# Nanobody replacements against a CENP-V/GFA domain-containing protein

Target, a CENP-V/GFA domain-containing protein from Ascomycota: MRTGYCEVPHTDRGNHSVAGIVTDEFLDFSASRGNDLRQAGLTNGCKWCLCVSRWKEAFDARTGDADPKVPKVVLRATNESALKGVPIDALTKFAVDAEAPNATSSS

Starting binder, a 114-residue nanobody (VHH): DVQLQESGGGLVQAGGSLRLSCAASGSIDDFFAGGWWRQAPGKEREFVARIIYDGTTHLADSVKGRFTISIDSAENTLALQMNRLKPEDTAVYYCFAIDDGNYWGQGTQVTVSS

The site includes the target's strand residues W48 and C49, a helical patch at Q39 and A40, and the loop from E7 to H16. The binder's CDR1 and CDR2 gather around W48, while its CDR3 and several framework residues cover Q39 and A40. Numbering is sequential along each chain and follows no antibody scheme.

The interfaces are predicted structures, and every change in binding is computed from them rather than measured.

## D100Q

The starting design is the first running best. Its CDR3 residue D100 only grazes target G14 and R54. When D100Q is introduced, predicted binding is essentially unchanged.

The glutamine rests against target G14 and C51 and makes a backbone hydrogen bond to R54, while binder T56 loses its packing against target M1 and R2. The gains and losses may cancel. D100 stays.

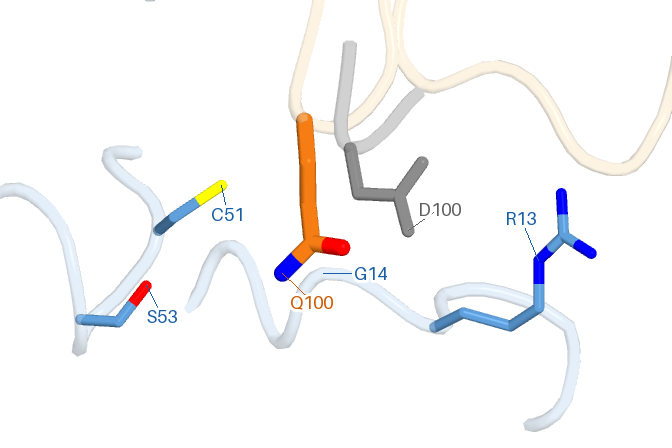
D100Q near target R13, G14, C51 and S53, with the old side chain gray, the new one orange and target residues blue. In every panel, a dashed line is a polar contact in that particular model; only those that persist from model to model count as bonds in the text.

## F32L

F32 in CDR1 lies against target H16, W48 and C49. The F32L variant is predicted to bind less strongly than the running best.

The variant cannot be placed reliably on the target, so its contacts are unknown. Leucine is still hydrophobic, but it probably cannot replace a broad, flat ring beside two aromatic target residues. F32 stays.

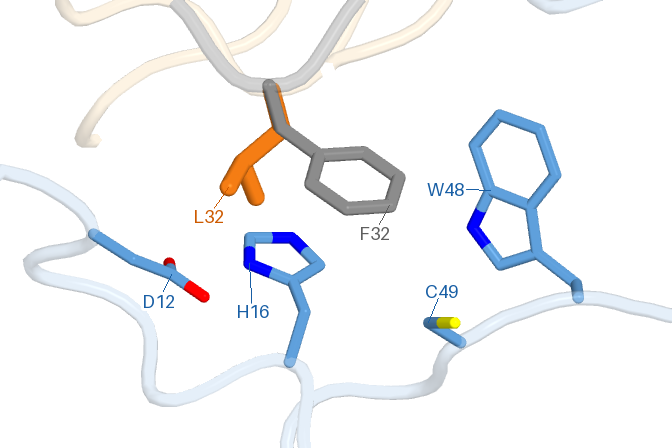
F32L laid onto the earlier design's pose, with target D12, H16, W48 and C49.

## I52P

I52 in CDR2 also leans on target W48. With I52P in place, computed binding falls.

No dependable binding geometry emerges. Proline restricts the backbone and lacks an amide hydrogen, so it may distort CDR2 as well as remove packing against the tryptophan. The replacement is dropped.

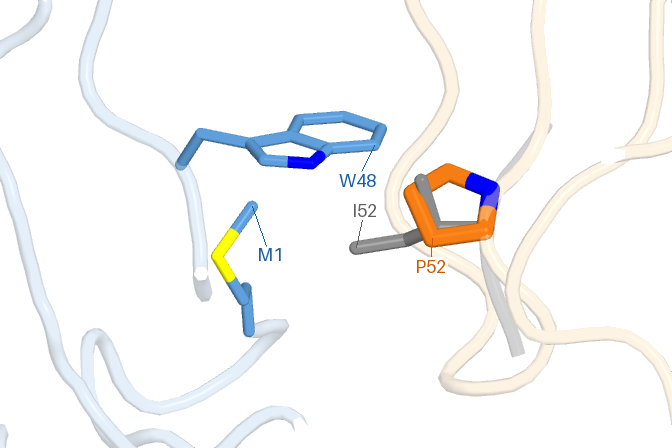
I52P with target M1 and W48.

## R50D

R50 in CDR2 donates a hydrogen bond to the backbone of target A40 and lies along W48. R50D is expected to weaken the complex.

The modelled arrangement is too uncertain to read contacts from. Aspartate is short and cannot donate that hydrogen bond, so it plausibly gives up both roles of the arginine. R50 stays.

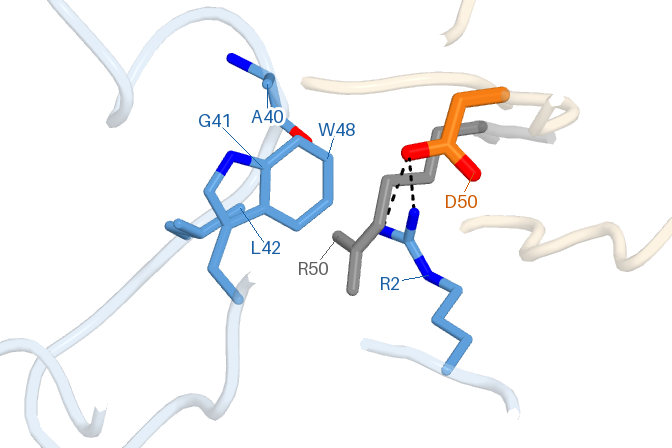
R50D with target R2, A40, G41, L42 and W48.

## G55A

G55 in CDR2 has no consistent contact with the target. After G55A, predicted affinity holds.

The alanine only brushes target R2. There seems to be room for a methyl group at this edge of the interface, but little for it to bury. The running best keeps G55.

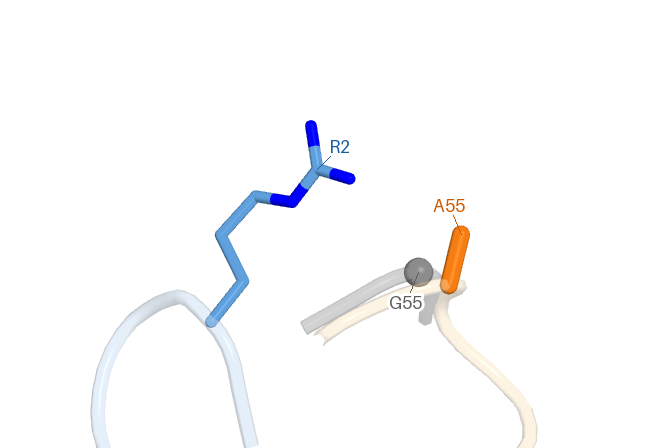
G55A with target R2.

## D100G

This replacement removes the side chain of CDR3 residue D100, which lightly touches target G14 and R54. The calculations indicate that D100G is neutral toward complex formation.

Glycine keeps a faint contact with target R54, and binder T56 again loses its packing on target M1 and R2. Since aspartate, glutamine and glycine fare alike, this side chain probably contributes little. D100 stays.

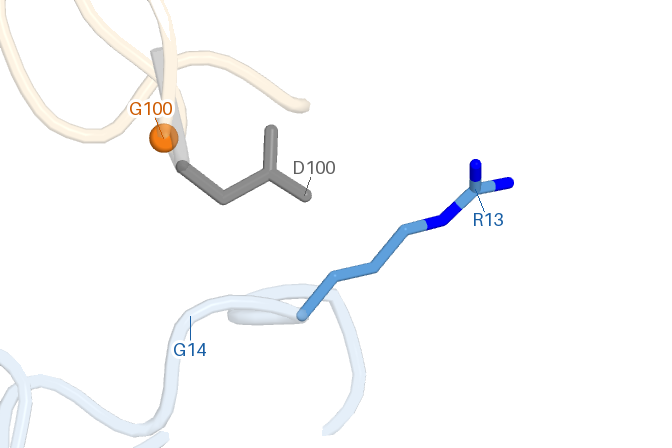
D100G with target R13 and G14.

## D30E

D30 in CDR1 just reaches target T11. When D30E is introduced into the running best, predicted binding improves.

The glutamate lies against target R13 and forms a salt bridge with it. The charge is the same as before, so the likely benefit is reach: one more methylene brings the carboxylate to the arginine. D30E is carried forward.

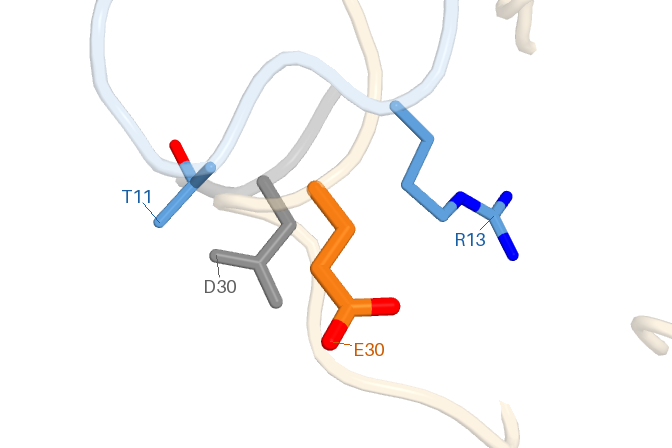
D30E with target T11 and R13.

## T56S

In the running best, T56 in CDR2 packs against target R2 and hydrogen-bonds to its backbone. In the model, the T56S variant seems to bind more strongly.

Serine keeps the hydroxyl and sheds a methyl group, and it makes only glancing contact with target M1 and R2. These sparser contacts do not explain the gain. T56S joins D30E in the running best.

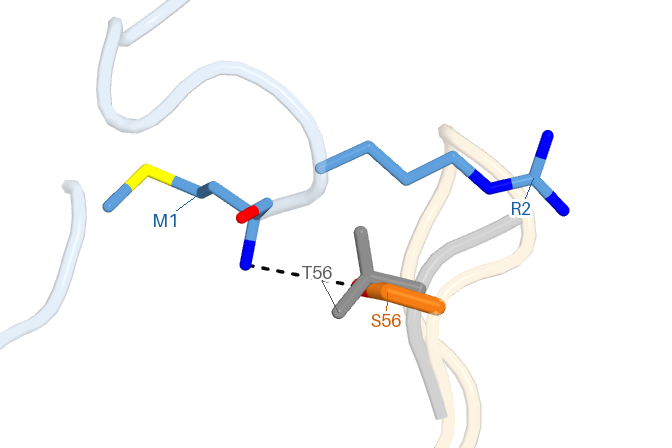
T56S with target M1 and R2.

## Y103H

Y103 in CDR3 makes a backbone hydrogen bond to target Q39. With Y103H in place, modelled binding falls.

The histidine has no lasting target contact. Binder I98 also loses its packing on Q39, although binder W104 gains a hydrogen bond to it. The tyrosine may act indirectly, holding CDR3 in a shape that fits around Q39. Y103 stays.

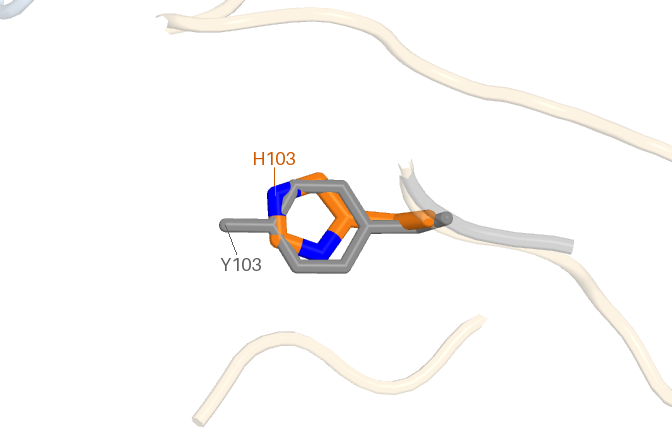
Y103H, with no target residue close enough to be drawn.

## F32Y

This replacement adds a hydroxyl to the CDR1 ring that meets target H16, W48 and C49. F32Y is expected to leave the strength of the complex about the same.

Tyrosine packs against the same residues. Together with the leucine result, this suggests that the aromatic ring matters and the hydroxyl is merely tolerated. The running best keeps F32.

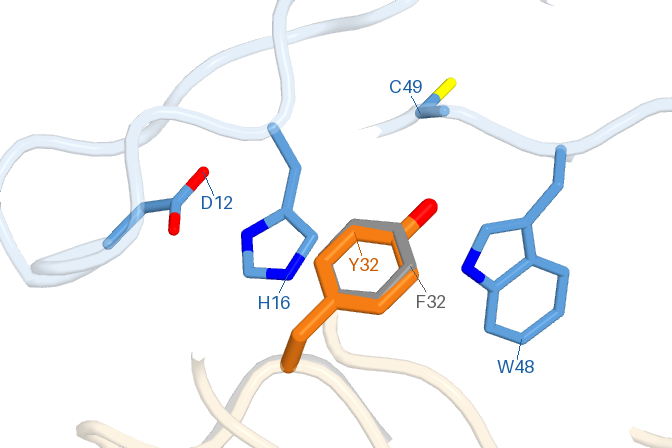
F32Y with target D12, H16, W48 and C49.

## R50V

R50 in CDR2 now lies against both target A40 and W48, and still hydrogen-bonds to the A40 backbone. As a result of R50V, predicted affinity decreases.

Valine scarcely reaches A40, and binder I52 loses a contact with target M1. An acidic and a nonpolar short side chain both do worse here, which points to a need for arginine's length and hydrogen-bond donors. R50 stays.

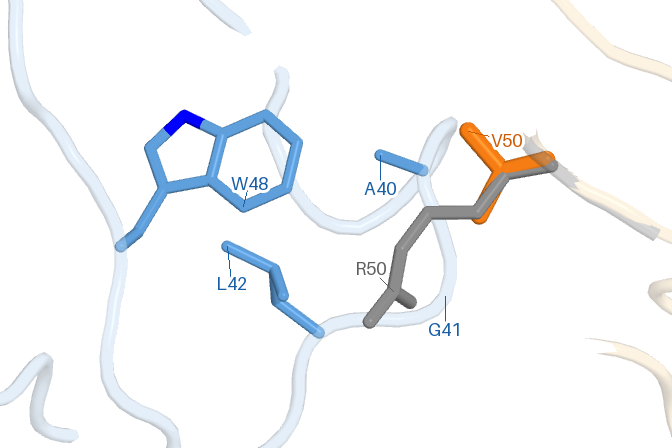
R50V with target A40, G41, L42 and W48.

## G101R

G101 in CDR3 sits at the margin of target G34 and R54. The calculations indicate that G101R favors complex formation.

The arginine touches the same residues just as lightly, and it brings a positive charge toward target R54. The contacts offer no explanation for the improvement. G101R is carried forward with D30E and T56S.

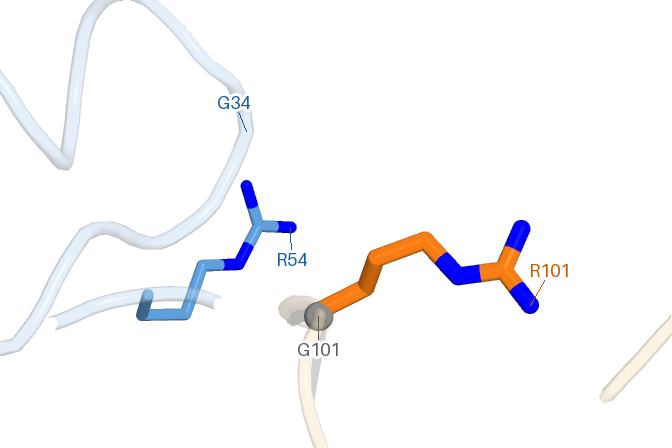
G101R with target G34 and R54.

## Y53R

Y53 in CDR2 rests on target E7 and P9 and hydrogen-bonds to the E7 backbone. The Y53R variant is predicted to bind more strongly than the running best.

Arginine preserves that hydrogen bond and the P9 contact, and adds packing and a salt bridge with target D12. The new charge pair probably outweighs several losses: the backbone hydrogen bond from binder D29 to target T11, and the packing of binder E30 on target R13 and binder I52 on target M1. Y53R is kept.

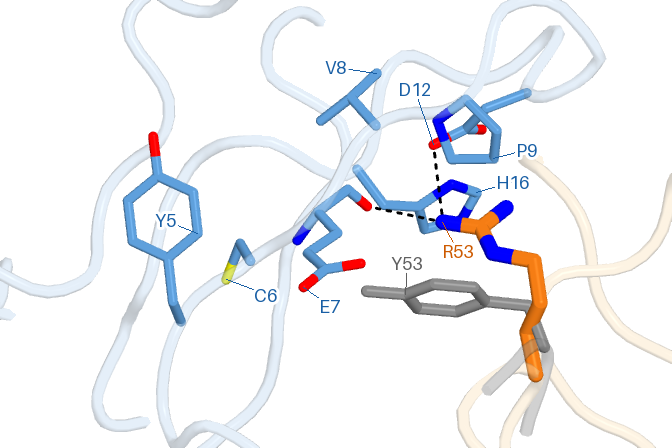
Y53R with target residues including E7, P9, D12 and H16.

## Y103L

Here an aliphatic side chain replaces Y103, the CDR3 residue with a backbone hydrogen bond to target Q39. With Y103L in place, computed binding falls sharply.

Leucine makes no stable target contact. Binder S56 gains packing on target R2, but binder D99 comes close to the like-charged target D12. Histidine and leucine both lose the Q39 bond, supporting the idea that tyrosine helps position CDR3. Y103 stays.

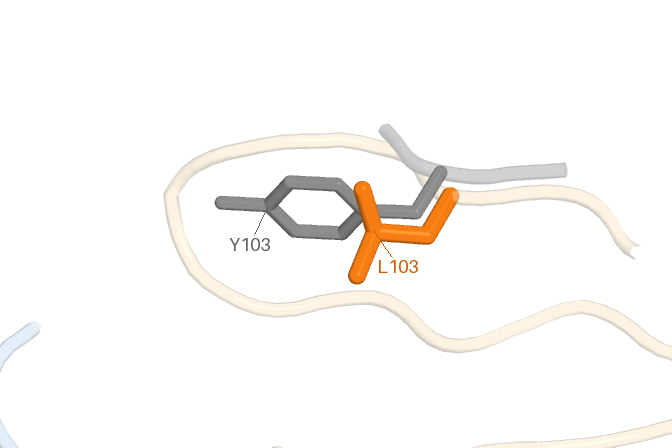
Y103L, with no target residue near enough to be shown.

## A33V, I52Y and F96I

This variant combines three replacements. A33 in CDR1 and I52 in CDR2 both touch target W48, while F96 in CDR3 covers target Q39 and A40. Together, A33V, I52Y and F96I are expected to strengthen the complex.

V33 reaches target A40 as well as W48. Y52 packs against target M1 and W48 and hydrogen-bonds to the A40 backbone, while I96 keeps only the Q39 contact.

Elsewhere, binder E30 regains its packing on target R13. Binder W37 loses its hydrogen bond to the Q39 backbone, and binder F47 no longer rests on target A40 and G41. Like charges also approach, with binder D99 near target D12 and binder R101 near target R54.

Fuller packing around W48 and A40 may outweigh these costs, but this variant cannot assign the gain to any one replacement. All three are carried forward.

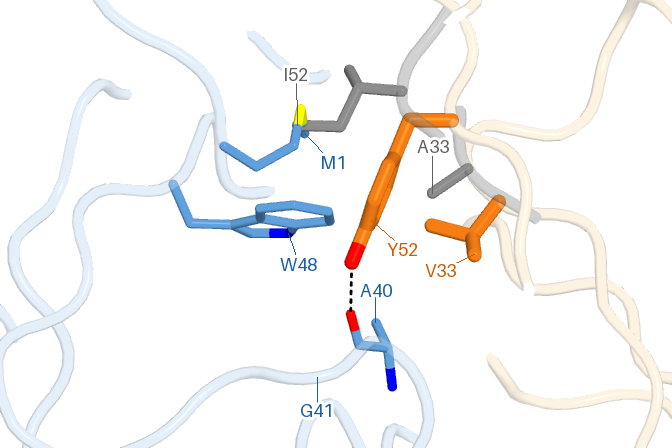
I52Y and A33V with target M1, A40, G41 and W48.

## Y52L

The new Y52 in CDR2 spans target M1 and W48 and bonds to the A40 backbone. As a result of Y52L, predicted affinity decreases greatly.

Leucine retains only the W48 contact. Binder W37 and W104 regain hydrogen bonds with target Q39, but these do not compensate. Tyrosine's ring and hydroxyl therefore seem important alongside V33 and I96, although leucine is not the original isoleucine and the separate effect of I52Y remains unknown. Y52 stays.

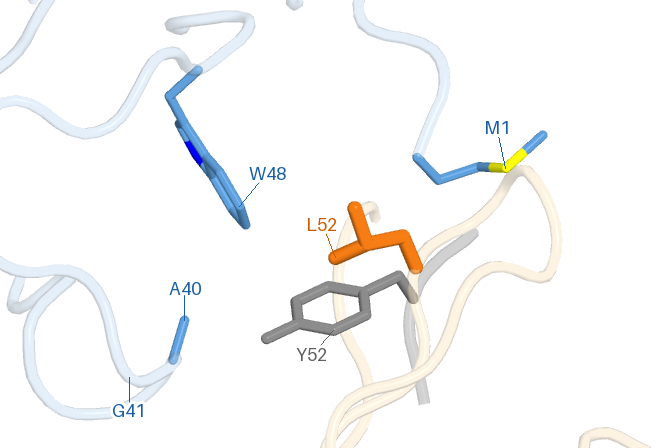
Y52L with target M1, A40, G41 and W48.

## The final design and what the predictions favor

The overall best carries D30E, A33V, I52Y, Y53R, T56S, F96I and G101R. It is predicted to bind far better than the starting design, and its interface is modelled with confidence.

Final sequence: DVQLQESGGGLVQAGGSLRLSCAASGSIDEFFVGGWWRQAPGKEREFVARIYRDGSTHLADSVKGRFTISIDSAENTLALQMNRLKPEDTAVYYCIAIDDRNYWGQGTQVTVSS

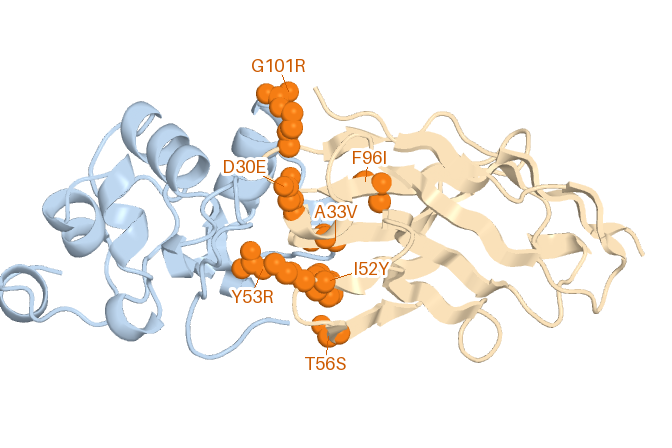
The whole final complex, with the target pale blue, the binder pale orange and side chains that differ from the start as orange spheres.

Around target W48 and A40, the predictions favor close packing combined with hydrogen bonds to the A40 backbone. On the binder, that means phenylalanine or tyrosine at 32, arginine at 50 and tyrosine at 52. V33 and I96 are supported only as part of a combination.

At the target's loop, they favor long, complementary charged side chains: binder E30 for target R13, and binder R53 for target D12. Target Q39 is surrounded by binder W37, I96, I98, N102 and W104. Tyrosine is preferred at binder position 103, probably as structural support, since it has no steady target contact in the final complex.

Binder S56 and R101 are favored without a clear reason in the contacts, while positions 55 and 100 tolerate the replacements tried. The predictions argue against losing the ring at 32, shortening the side chain at 50, placing proline or leucine at 52, and placing histidine or leucine at 103.